Shaping a Minibinder Against an HD Domain Protein

The target is an HD domain-containing protein from a Solirubrobacterales bacterium, and the sequence used here may be just one domain of it. The site consists mostly of loops, with some helical surface, and mixes hydrophobic side chains, arginines and exposed backbone.

Target sequence: MTHPPHHHPASLADLAAEAESLATDIALASHLHGPKHWRAVARTGAVILNHAPRAHARSVFVFAALHDTQRHNDRYDPDHGNRAAAILEARIDHGLNDVQLDRVIYALRNHSGGDGPPQHSDPTIGACWDSDRLTLDRVRIVPSEDYISTPAVRGDLQRFRAIARQISEGEDVPWIEVAEEY

Starting binder, 65 residues: MLDDMTPEEKAELRRRANDELGDWLLSPDGPRPGDEIPAELANDRYTPENAEALLDFIRAARRRR

The binder's first helix lies against target L32, R75, Y76 and V139. The following loop and second helix pair with the backbone of target R140 and V142, and the next loop reaches toward target S112. All structures and binding outcomes here come from computation, not experiment. Each round alters the template, the best design so far.

Problem: Binder R15, in the first helix, rests against target Y76. What does R15L do?

Solution: It is predicted to impair binding, and the template stays. The variant cannot be placed reliably. Arginine may suit the aromatic ring because it offers a flat, charged group that leucine lacks.

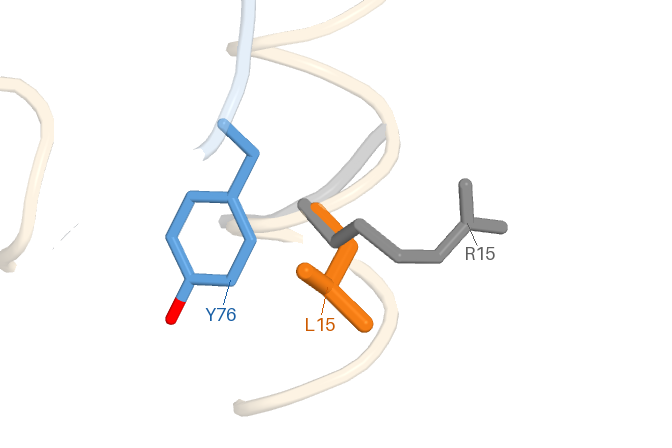
R15L laid onto the earlier pose near target Y76, with the old side chain gray, the new one orange and target residues blue. Only one of the repeated predictions is pictured each time, with dashes for its possible hydrogen bonds; only those that persist from model to model count as bonds in the text.

Problem: Binder G22, in the same helix, only grazes target D74 and R75. How does G22E fare?

Solution: The calculation disfavors it, so glycine remains. No dependable complex emerges, but glutamate might crowd this spot or repel target D74.

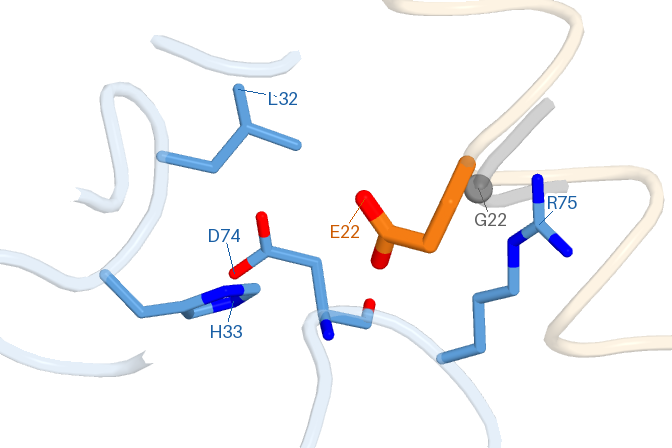
G22E with target L32, H33, D74 and R75.

Problem: In the second helix, binder A39 shares a backbone hydrogen bond with target V142 and touches target S144. What follows from A39I?

Solution: A39I is predicted to improve binding and enters the template. Isoleucine keeps the backbone bond and nestles among target R133, L136, I141, P143 and Y147, probably filling a largely hydrophobic hollow that alanine leaves open. Binder E40 also gains a hydrogen bond to target S144 and contact with target Y147, though it approaches the like charge of target D146.

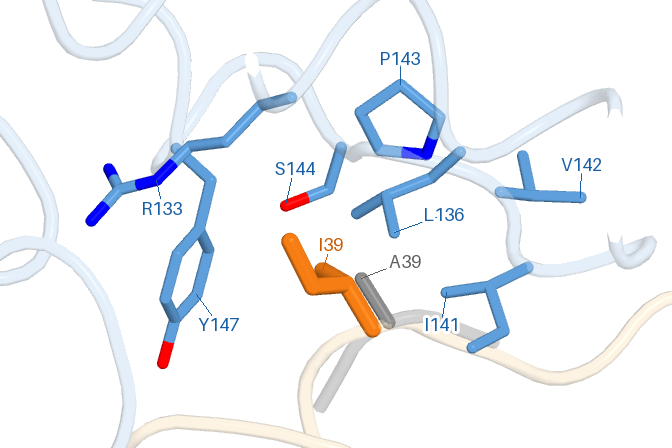
A39I with target R133, L136, I141, V142, P143, S144 and Y147.

Problem: Binder loop residue D44 now hydrogen-bonds to the backbone of target G113. Does D44G make a difference?

Solution: Predicted binding is essentially unchanged, and the template keeps aspartate. Glycine makes no lasting target contact, which suggests the bond contributes little in this setting.

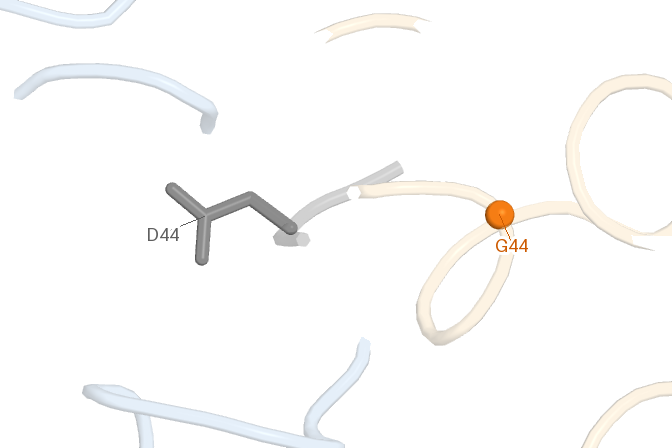
D44G, with the old binder laid onto the new pose and no target residue near enough to draw.

Problem: With A39I in place, binder R15 still leans on target Y76. How does R15L behave here?

Solution: It is disfavored by the calculation again and is dropped. Its placement is again uncertain, and the repeat strengthens the inference that arginine suits this tyrosine.

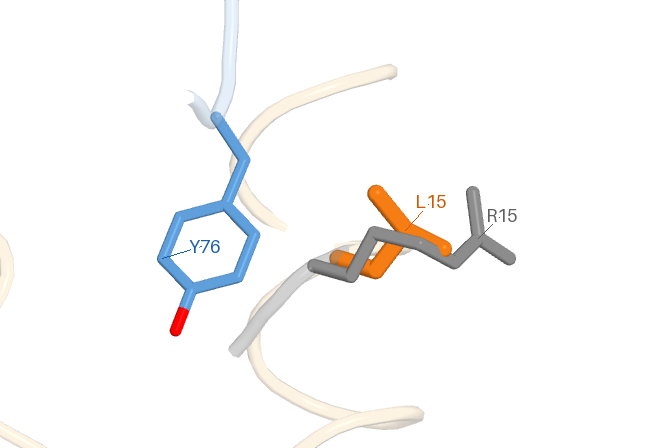
R15L beside target Y76.

Problem: Binder L25, in the first helix, sits against target L32 and V139, while binder loop residue R45 brushes target P118 and Y147. What about L25F/R45I?

Solution: The pair is predicted to impair binding severely, and neither substitution is kept. There is no trustworthy structure to inspect. Phenylalanine may be too bulky, but losing the arginine could matter as much.

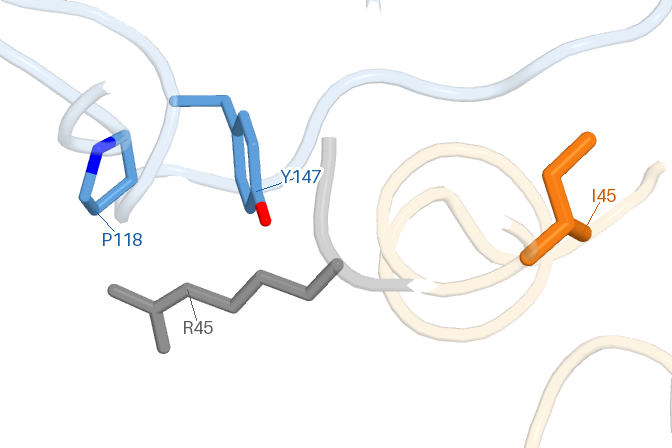
R45I laid onto the earlier pose, with target P118 and Y147.

Problem: Binder loop residue I37 pairs its backbone with target R140 and V142 and touches target R140 and I141. With binder L25 still against target L32 and V139, what does L25W/I37V bring?

Solution: The calculation strongly disfavors it, and the template holds. No clear binding mode appears. Both variants with an aromatic at binder position 25 fare badly, hinting at limited room, although neither isolates that change.

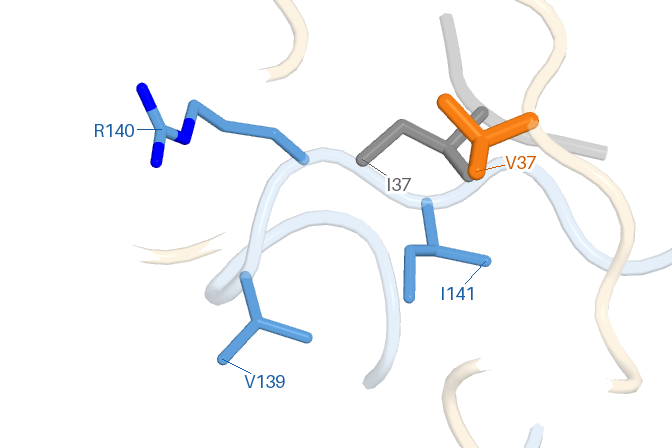
I37V with target V139, R140 and I141.

Problem: Binder D19, in the first helix, lightly touches target R75 and Y76. What is the effect of D19Y?

Solution: D19Y is predicted to impair binding and is set aside. Its contacts are unresolved, but a negative charge plausibly serves better near target R75 than a large neutral ring.

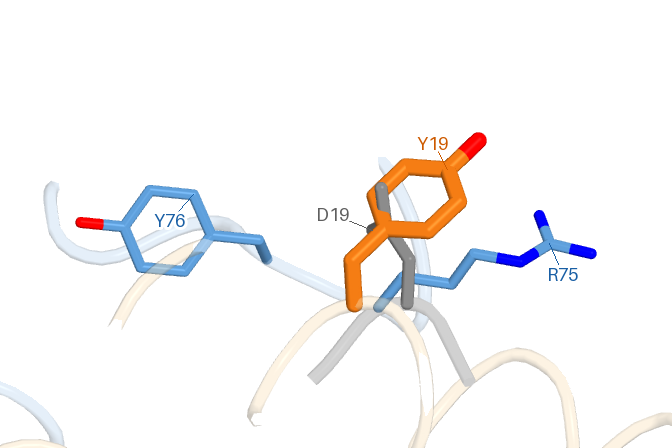
D19Y with target R75 and Y76.

Problem: D19Y/I37V alters both the aspartate near target R75 and Y76 and the isoleucine against target R140 and I141. How does the combination do?

Solution: It too is disfavored, leaving the template as it is. Without a reliable complex, contacts cannot explain why. D19Y might suffice, so valine's own effect remains open.

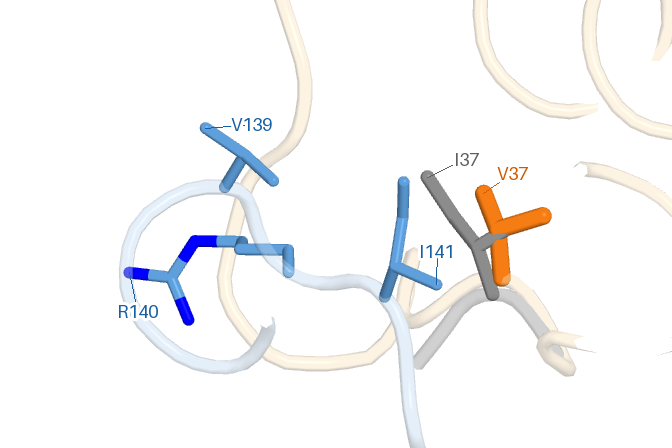
The I37V substitution of D19Y/I37V, with target V139, R140 and I141.

Problem: Binder N43, in the second helix, just reaches target S112, and binder loop residue Y46 has no consistent target contact. What happens with N43H/Y46D?

Solution: The calculation favors the pair, and both join the template. Histidine settles against target S112 and Y147, aspartate hydrogen-bonds to the backbone of target G114, and binder D19 gains a salt bridge to target R75. Better anchoring along this target loop is a likely reason, though the credit cannot be divided.

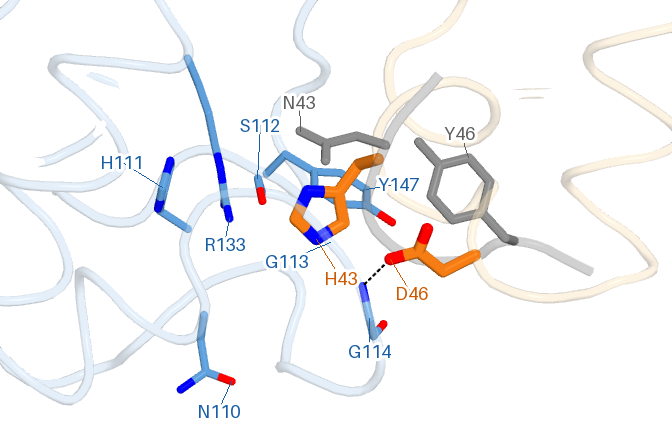
N43H/Y46D with target N110 through G114, R133 and Y147.

Problem: Binder A42, in the second helix, lies against target I141. What does A42G do?

Solution: It is predicted to impair binding greatly, so alanine stays. Glycine scarcely reaches target I141, and the bridge from binder D19 to target R75 disappears. Removing the methyl group probably costs both hydrophobic contact and helix stability.

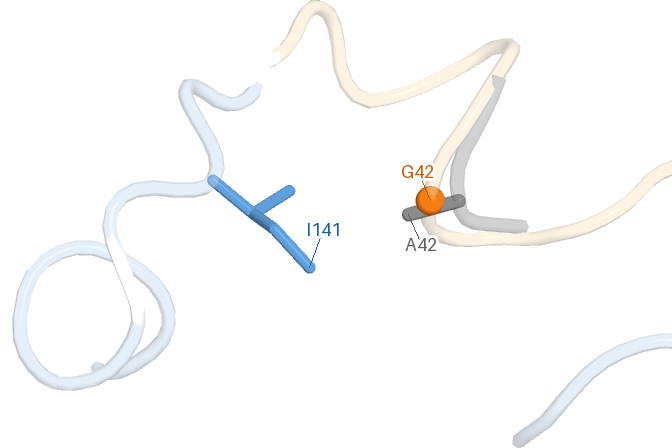
A42G beside target I141.

Problem: Binder R14, in the first helix, makes only glancing contact with target Y76. How does R14V fare?

Solution: R14V is favored by the calculation and carried forward. Valine presses against target Y76, and binder E36 gains a salt bridge to target R140. A compact nonpolar group seems to meet the ring better from this position, even though neighboring binder R15 is favored over leucine.

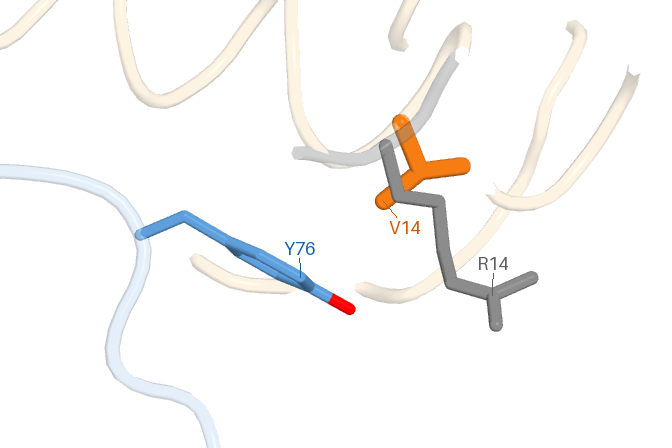
R14V beside target Y76.

Problem: In the current template, binder D44 touches target S112 and shares a backbone hydrogen bond with it. What does D44G do now?

Solution: This time it is predicted to improve binding, and it is adopted. Binder G44 and H43 both form backbone hydrogen bonds with target G113. Binder I37 gains contact with target R140 and binder I39 with target S144, while binder H43 loses its bond to target R133 and its contact with target Y147. Glycine's flexibility may let the backbones fit together, apparently only with the substitutions adopted since its earlier, neutral test.

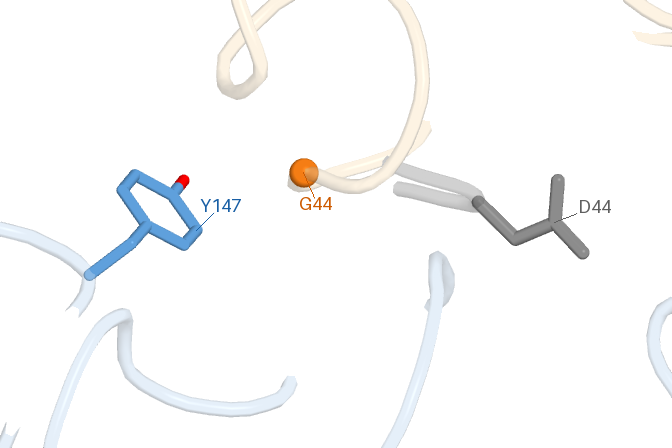
D44G, with the old binder laid onto the new pose and target Y147 drawn.

Problem: Binder loop residue R32 skims target R140. What comes of R32Q?

Solution: The calculation rates the two about equally, and arginine is retained. Glutamine is just as marginal against target R140, so any repulsion between the arginines appears unimportant.

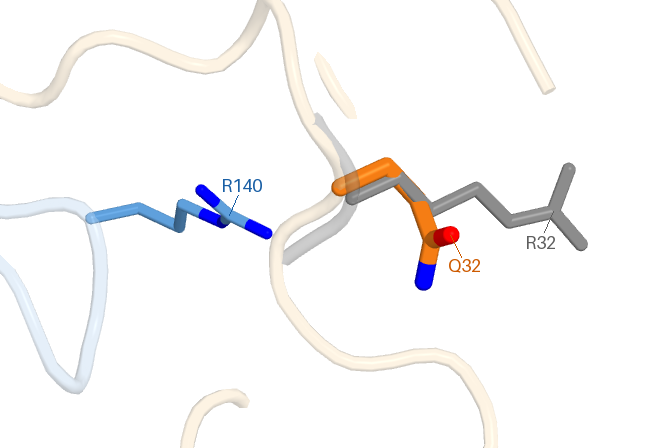
R32Q beside target R140.

Problem: Binder I37 still pairs with the backbone of target R140 and V142 and rests on target R140 and I141. What does I37V do alone?

Solution: Valine is predicted to impair binding, and isoleucine stays. The backbone pairing and contact with target I141 survive, but packing against target R140 goes. Binder L25 loses target L32, and binder H43 loses bonds to target H111 and G113, although binder P31 gains one to target R140. Isoleucine's extra carbon may help seat the wider interface.

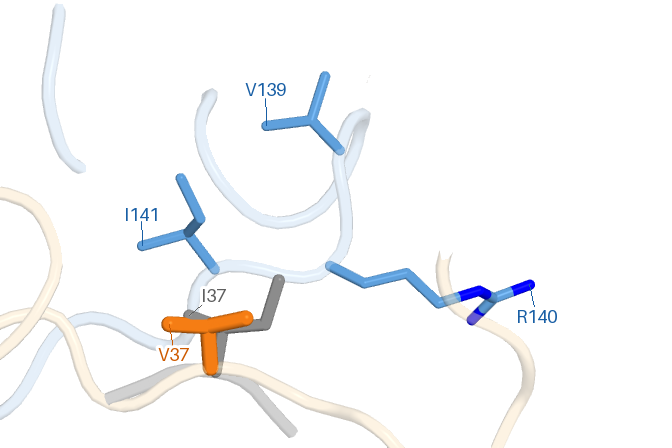
I37V with target V139, R140 and I141.

Problem: Take that same isoleucine against target R140 and I141. How does I37E fare?

Solution: It is heavily disfavored by the calculation and is not kept. Glutamate holds no stable target contact, even through its backbone. Binder P33, E36 and I39 lose contact with target R140, V142 and R133 respectively, while binder P38 meets target R140 and I141 and binder L26 meets target D74. Despite the nearby arginine, this position seems to need hydrophobic packing more than an opposite charge.

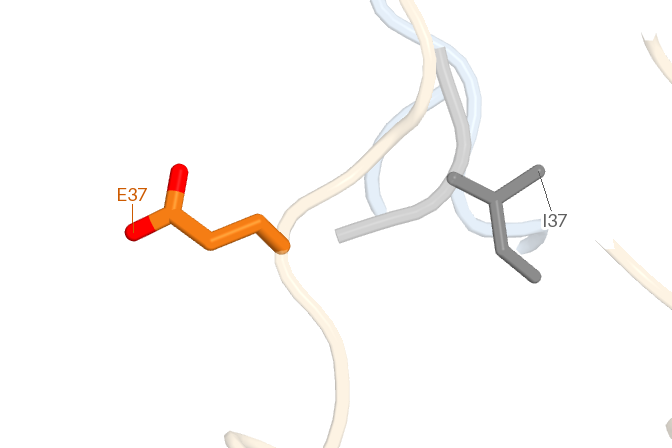
I37E, with the old binder laid onto the new pose and no target residue near enough to draw.

The best design overall is R14V/A39I/N43H/D44G/Y46D, predicted to bind far better than the start through a confidently modelled interface.

Final sequence: MLDDMTPEEKAELVRRANDELGDWLLSPDGPRPGDEIPIELAHGRDTPENAEALLDFIRAARRRR

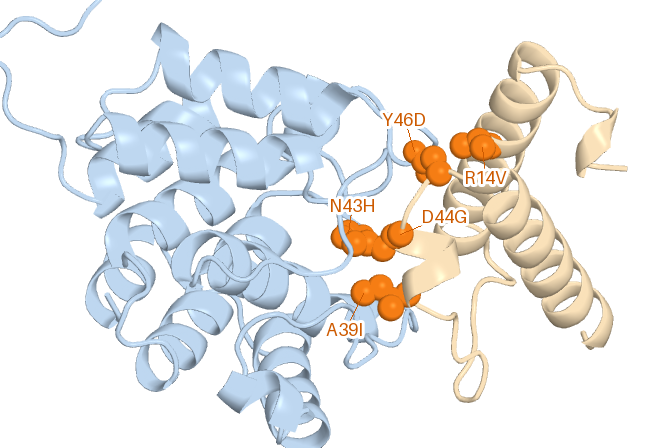
The whole final complex, with the target pale blue, the binder pale orange and side chains that differ from the start as orange spheres.

What, then, does this target want? The predictions favor backbone pairing with target R140 and V142, supported by well-fitted hydrophobic groups: binder I37 and A42 against target I141, and binder I39 reaching target L136 and Y147. Along the first helix, they favor binder V14 and R15 on target Y76, an acidic binder D19 near target R75, and binder L25 against target L32 and V139. Beside target S112 through G114, they favor binder H43, G44 and D46 in combination, supplying hydrogen bonds and flexibility.

On the binder, the calculations argue against leucine at 15, tyrosine at 19, glutamate at 22, valine or especially glutamate at 37, and glycine at 42. Aromatics at 25 also look risky, though they appear only alongside other substitutions.